An arginine on a loop of the target, a bacterial peptidase S8/S53 domain-containing protein, met two aspartates of the starting design, a 67-residue minibinder. Beside it, the binder's third helix lay along an exposed strand edge and a tyrosine-bearing loop. All structures and binding outcomes here were predicted by computer, and none was measured.

Target sequence: MIIEVGEKVHVVYRSLYENSTRRHFIGVVVSAQDALCRIEGYAFVYDAKKTEFEKKDKLRTTIIDLAESGYVVNIVDTGVDIKDVHYRYMSGVGLMATDGKDFLLDINEFGSRS

Starting binder sequence: SREEEELIRRLRAMAERIAAENGVDLEAALDQLEDFVQKDDLDDPEQALRNFHAVLMHLVRQVRRAQ

Co-folded model of the target and the binder:
């Protein structure tokens, strides 16, 4: 398994059904069994009216199946406080996930238009 | 609640569709639907659907291995 308990990840969901919203998730892997991972963290849901991702403030759990294709999972450095992560449009670069410190993750190809 | 009942309905439809598409029996997952809903966040039903889908696909693979 390429993802272990305690790792921090950014997950780009695949479309699950017609009309599913674009959704990302950032969090900490709290358990894993075979290809099934339980991740605790925060969801980012695309709001088409505002043309931007909205971070949901409530701590949530997602379960992903890594054997299923279509998910994109990016490793986030263990020093990053997941609660601090937000999305920011940076001129000339586009949509970035950041903690306001040293963490930057390029997320332009994962559901942003700029 | 009505919101809970609607989510259960959606989850059941998903389980039945996945079972049919994969030719497997997911009765154990269907028996656990109410318990699954009680443990999840009803104010974000899309998250619950995605979580349950992951569990269902895991179960599909386990049933196939046992066959």
């Amino acid at each position: 398994m390429i993802i272990e308990v305690g790792e921090k990840v950014h997950v780009v969901y695949r479309s699950l059904y017609e009309n599913s919203t674009r959704r990302h998730f950032i969090g900490v892997v709290v358990s894993a069994q075979d290809a099934l991972c339980r991740i605790e963290g925060y969801a980012f849901v695309y709001d088409a009216k505002k043309t931007e991702f909205e971070k949901k403030d409530k701590l949530r759990t997602t379960i992903i199946d890594l054997a299923e294709s279509g998910y994109v999972v990016n490793i986030v450095d263990t020093g990053v406080d997941i609660k601090d992560v937000h999305y920011r449009y940076m001129s000339g670069v586009g949509l970035m996930a950041t903690d306001g410190k040293d963490f930057l993750l390029d997320i332009n190809e994962f559901g942003s238009r700029s | 609640s009505r919101e809970e009942e609607e989510l259960i309905r959606r989850l059941r439809a998903m389980a039945e569709r996945i079972a049919a598409e994969n030719g497997v029996d997911l009765e154990a997952a269907l028996d656990q639907l109410e318990d699954f809903v009680q443990k999840d966040d009803l104010d974000d039903p899309e998250q619950a659907l995605r979580n349950f889908h992951a569990v269902l696909m895991h179960l599909v693979r386990q049933v196939r291995r046992a066959q």

With glutamate in place of Asp41, threonine in place of Asn51 and leucine in place of Ala54, the binder was predicted to fall far below the starting design. No reliable pose emerged. Binder Asn51 had hydrogen-bonded along the target's Thr61–Ile63 strand and Ala54 had rested on target Ile63 and Ile64, so branched side chains may have crowded the strand.

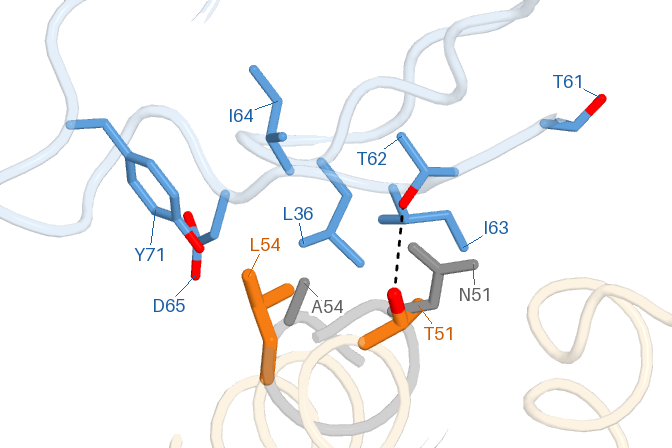
Leucine in place of Ala54 and threonine in place of Asn51 near target Thr61–Asp65, with old side chains gray, new ones orange and target residues blue. These views use one predicted model apiece and draw its polar contacts as dashes; a bond that most other predictions lack is treated as absent in the text.

The thing to know about asparagine in place of Gln47 and leucine in place of Arg50 was that they strengthened the predicted interaction. The shorter amide kept its hydrogen bond to target Thr62 and traded those to Tyr13 and Arg23 for one to the Thr61 backbone. The leucine lay against target Tyr13 and Tyr17 and removed a positive charge near Arg23, plausibly easing repulsion. This candidate became the current lead.

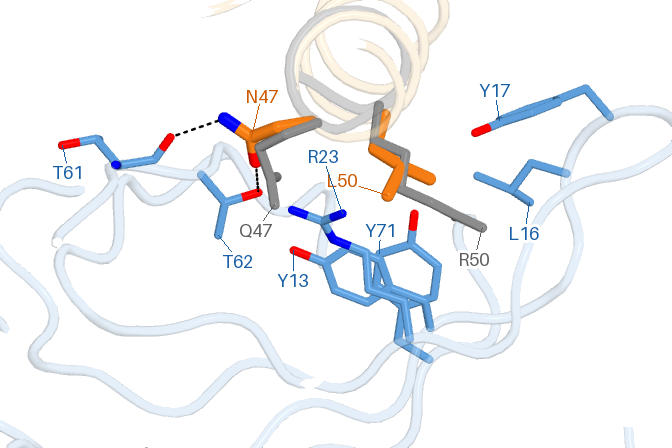
Leucine in place of Arg50 and asparagine in place of Gln47, with target Tyr13, Tyr17, Arg23 and Thr62.

Against the target, the candidate with leucine in place of Glu46 and isoleucine in place of Arg61 was predicted to perform far worse than the current lead. Its placement was uncertain. Neither hydrocarbon could supply the glutamate's hydrogen bond to target Tyr17 or the arginine's salt bridge to target Asp65.

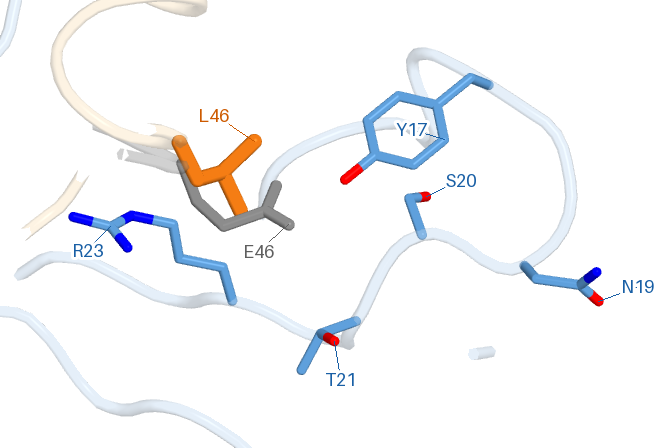
Leucine in place of Glu46, with target Tyr17, Thr21 and Arg23.

With glutamate in place of Asp40 and leucine in place of Arg64, the binder was predicted to outbind the current lead. Glu40 lost the aspartate's salt bridge to target Lys58 but gained packing and a backbone hydrogen bond with target Arg60, which also paired with binder Asp41. Position 64 made no lasting contact either way, so the loop seemed the likelier cause. Both mutations were carried forward.

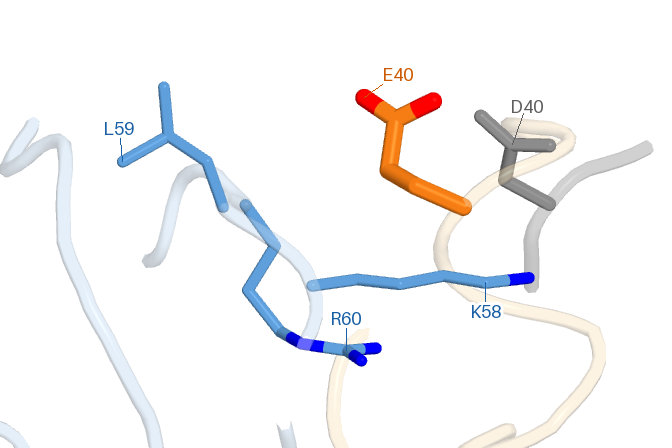
Glutamate in place of Asp40, with target Lys58, Leu59 and Arg60.

The thing to know about methionine in place of Leu49, serine in place of Asn51 and serine in place of His58 was that they improved predicted binding. Methionine reached target Tyr17, which the leucine no longer touched. Ser51 kept hydrogen bonds to target Thr62 and the Ile63 backbone, while Ser58 touched target Leu36 without the histidine's contact with Asp34. Smaller side chains may have seated the helix better. All three entered the current lead.

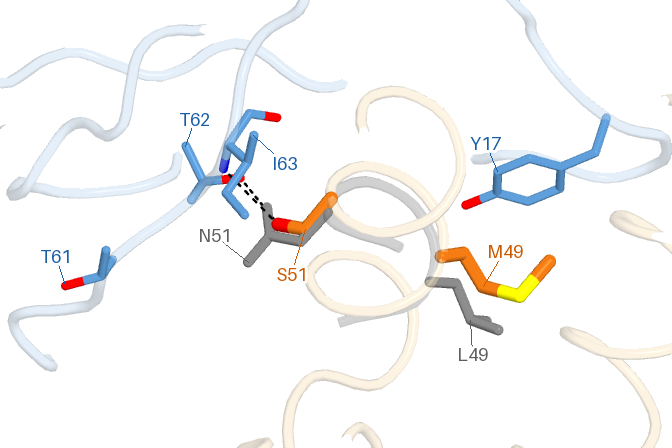
Serine in place of Asn51 and methionine in place of Leu49, with target Tyr17, Thr62 and Ile63.

Against the target, the candidate with aspartate in place of Asn47 and arginine in place of Leu50 was modelled on par with the current lead, and was not kept. Aspartate exchanged a hydrogen bond to the target's Thr61 backbone for a salt bridge with Arg60. Arginine left target Tyr17 but bonded to the Arg14 and Thr21 backbones. Gains and losses may have cancelled.

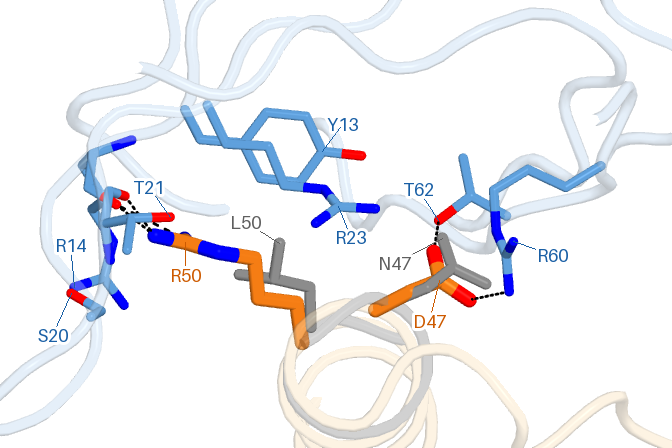
Arginine in place of Leu50 and aspartate in place of Asn47, with target Arg14, Thr21 and Arg60.

With valine in place of Arg17 and tyrosine in place of both Asn47 and Met49, the binder was predicted to trail the current lead badly. It found no dependable pose. Valine could not reproduce the arginine's hydrogen bond to the target's Leu16 backbone, and a ring may have been too large for the asparagine's spot beside target Thr62.

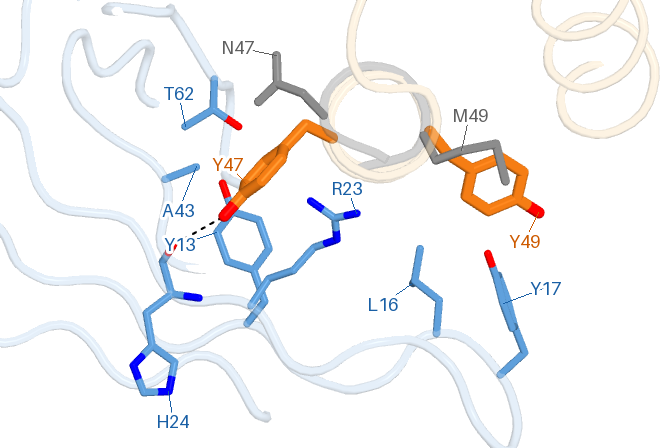
Tyrosine in place of Asn47 and Met49, with target Tyr17, Arg23 and Thr62.

The thing to know about valine in place of Leu26, proline in place of Ala28 and glutamate in place of Gln62 was that they left the predicted interaction about the same. None of these binder positions steadily touched the target before or after, and the current lead stood.

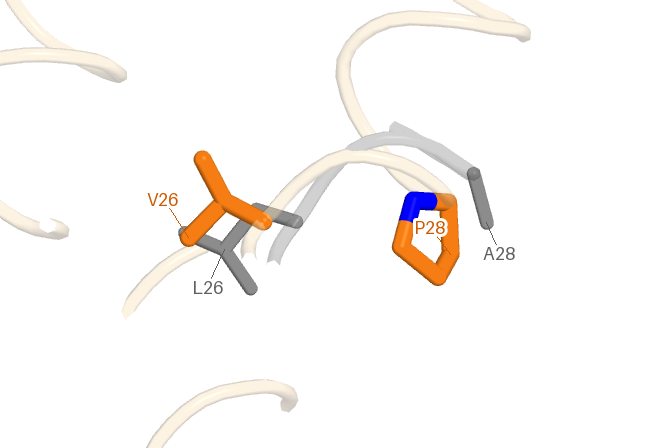
Valine in place of Leu26 and proline in place of Ala28, with no target residue near enough to draw.

Against the target, the candidate with glutamine in place of Asn47, asparagine in place of Ser51 and phenylalanine in place of Ser58 fared far worse than the current lead in the prediction. Both restored amides recovered their original hydrogen bonds, and the ring spread over target Gln33, Asp34 and Leu36. Binder Leu50, however, lost target Tyr17, suggesting that the added bulk shifted the helix.

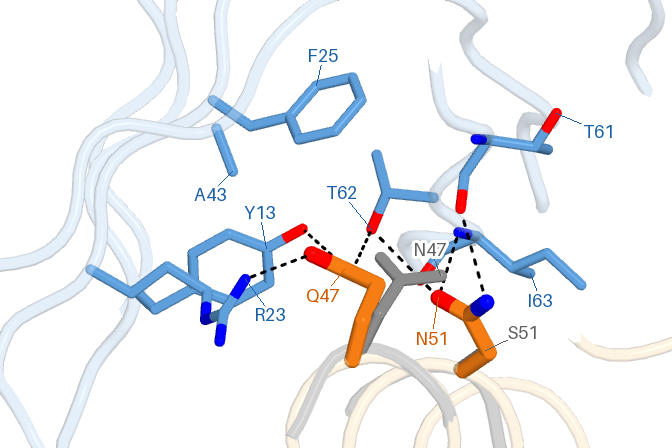
Glutamine in place of Asn47 and asparagine in place of Ser51, with target Tyr13, Arg23 and Thr61–Ile63.

With asparagine in place of both Asp44 and Ser58, the binder was predicted to underperform the current lead by a wide margin. No trustworthy pose resulted. Asp44 had formed salt bridges with target Arg23 and Arg60, so losing its charge was a plausible cause, though the mutation beside target Leu36 could have contributed.

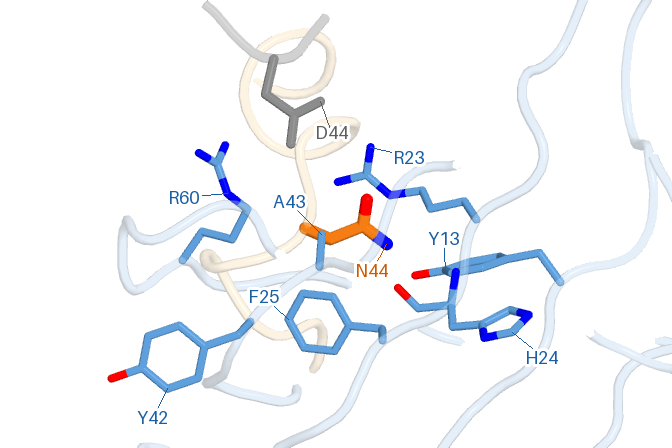
Asparagine in place of Asp44, overlaid on the earlier design's pose, with target Arg23, Phe25 and Arg60.

The thing to know about proline in place of Arg10, histidine in place of Asn47 and lysine in place of Arg61 was that they greatly weakened predicted binding. Histidine pressed against target Phe25 and Arg60 but lost the hydrogen bond to Thr62. Lysine kept the salt bridge to target Asp65 and added Glu68. Arg10 had only grazed target Tyr17, but proline may have disturbed the binder's first helix.

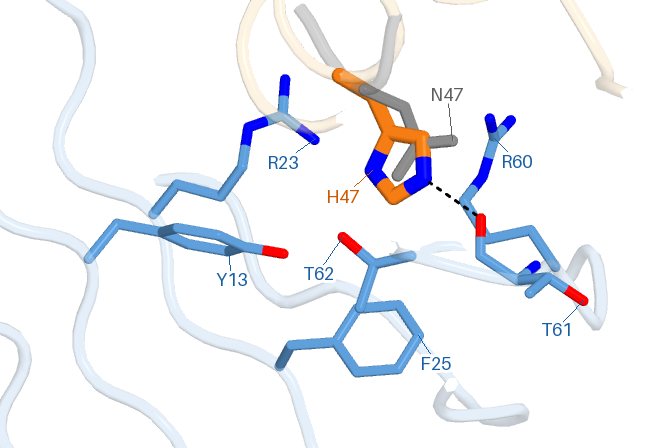
Histidine in place of Asn47, with target Phe25, Arg60 and Thr62.

Against the target, the candidate with lysine in place of Asp41 and aspartate in place of Asn47 was predicted to perform worse than the current lead. Lysine forfeited salt bridges to target Lys58 and Arg60, and Asp47 held only target Thr62. Since Asp47 had been tolerated in another pairing, the charge reversal was the likelier cost.

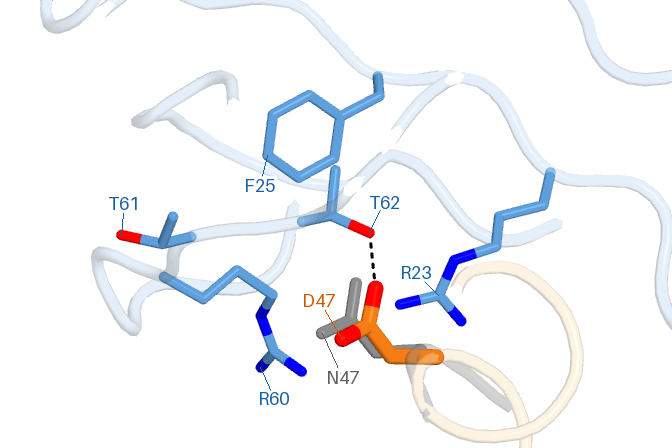
Aspartate in place of Asn47, with target Arg60, Thr61 and Thr62.

With arginine in place of Ala13 and phenylalanine in place of Ser58, computed binding fell far below that of the current lead. Binder position 13 had no steady contact in either form. The ring added target Gln33 to the serine's Leu36 contact, but binder Leu50 again lost target Tyr17, as if bulk had tilted the helix.

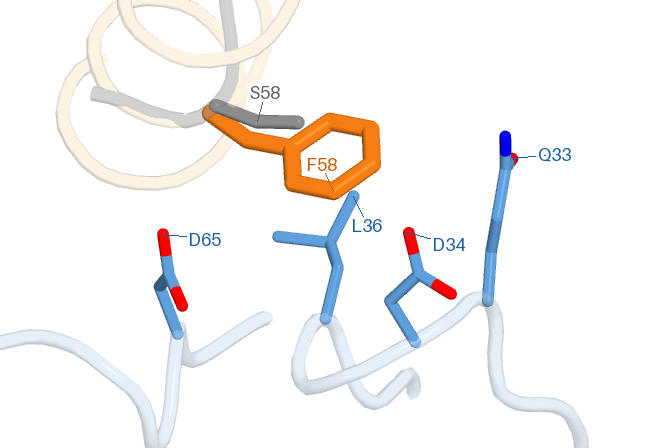
Phenylalanine in place of Ser58, with target Gln33, Asp34 and Leu36.

The thing to know about phenylalanine in place of Leu50 and asparagine in place of Ser51 was that they sharply weakened the modelled interaction. The ring kept the leucine's partners and added target Arg23, while asparagine added a bond to the target's Thr61 backbone. Binder Asn47 switched its hydrogen bond from target Thr62 to Arg23, perhaps through crowding.

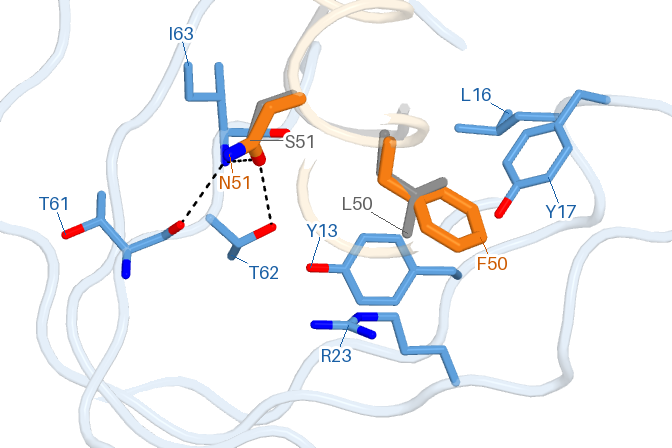
Phenylalanine in place of Leu50 and asparagine in place of Ser51, with target Tyr13, Arg23 and Thr62.

Against the target, the candidate with phenylalanine in place of Met49, tyrosine in place of Leu50 and isoleucine in place of Ser58 was predicted to do far worse than the current lead. Phe49 only brushed target Tyr17, and Tyr50 left it for target Arg23 and Tyr71, while isoleucine stayed on target Leu36. Poorer packing around Tyr17 may have mattered.

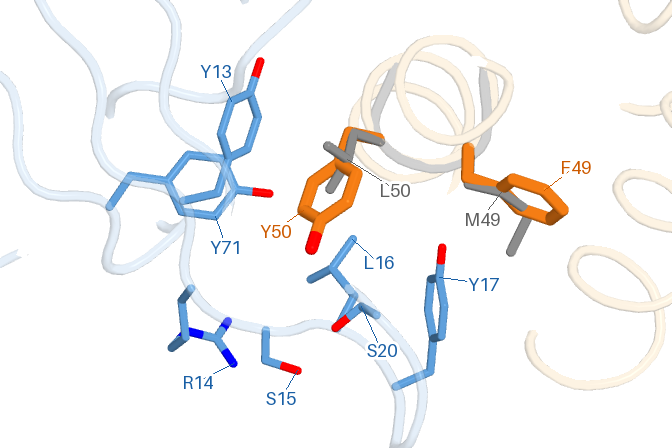
Tyrosine in place of Leu50 and phenylalanine in place of Met49, with target Tyr13, Tyr17 and Tyr71.

With valine in place of Met14 and methionine in place of Asn47, the binder was predicted to lag far behind the current lead. It could not be placed reliably. Met14 had scarcely reached target Tyr17, so losing the asparagine's hydrogen bonds to target Thr61 and Thr62 seemed the better explanation.

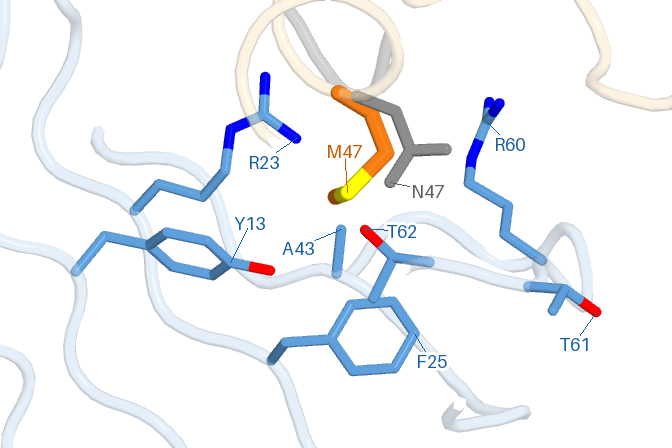
Methionine in place of Asn47, with target Phe25, Thr61 and Thr62.

The thing to know about arginine in place of Met14, leucine in place of Asp41 and aspartate in place of Arg61 was that they severely weakened predicted binding. The pose was unresolved. Leucine removed a charge that had paired with target Lys58 and Arg60, and aspartate probably repelled target Asp65, the partner of the arginine it replaced.

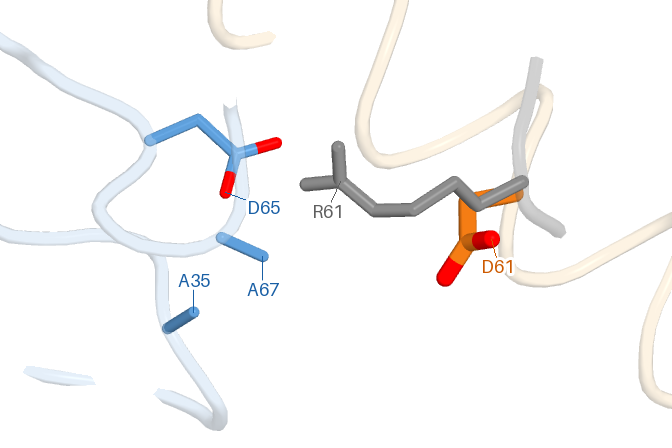
Aspartate in place of Arg61, with target Ala35, Asp65 and Ala67.

The best design overall carried Glu40, Asn47, Met49, Leu50, Ser51, Ser58 and Leu64. It had a confidently modelled interface and was predicted to bind far better than the start.

Final binder sequence: SREEEELIRRLRAMAERIAAENGVDLEAALDQLEDFVQKEDLDDPENAMLSFHAVLMSLVRQVLRAQ

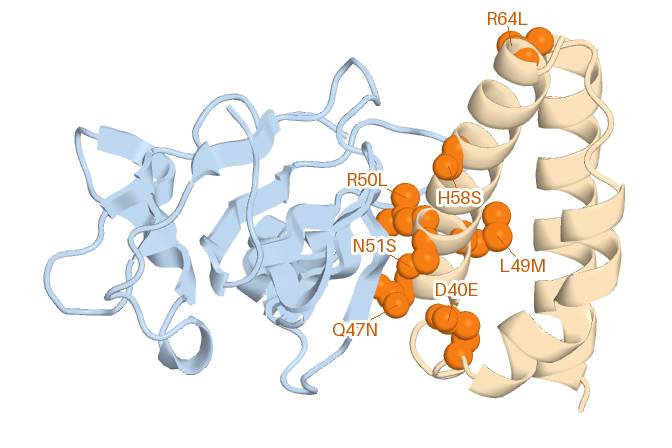
The whole final complex, with the target pale blue, the binder pale orange and side chains that differ from the start as orange spheres.

Because mutations always came in groups, preferences at single positions remained inferences. The predictions favored an acidic binder loop, with Asp41, Asp43 and Asp44 facing the basic patch of target Arg23, Lys58 and Arg60, and a positive Arg61 opposite target Asp65. Along the target's Thr61–Ile64 strand they favored short hydrogen-bonding side chains, binder Asn47 and Ser51, followed by a small Ala54, with Ser58 over target Leu36. On the target's Tyr13, Leu16 and Tyr17 they favored nonaromatic packing from binder Met49 and Leu50, plus a hydrogen bond from Glu46 to Tyr17. They disfavored candidates that removed or reversed the charges at binder positions 41, 44, 46 or 61, put rings at 47, 49 or 50, or enlarged 51, 54 or 58, even when the larger residue touched more of the target.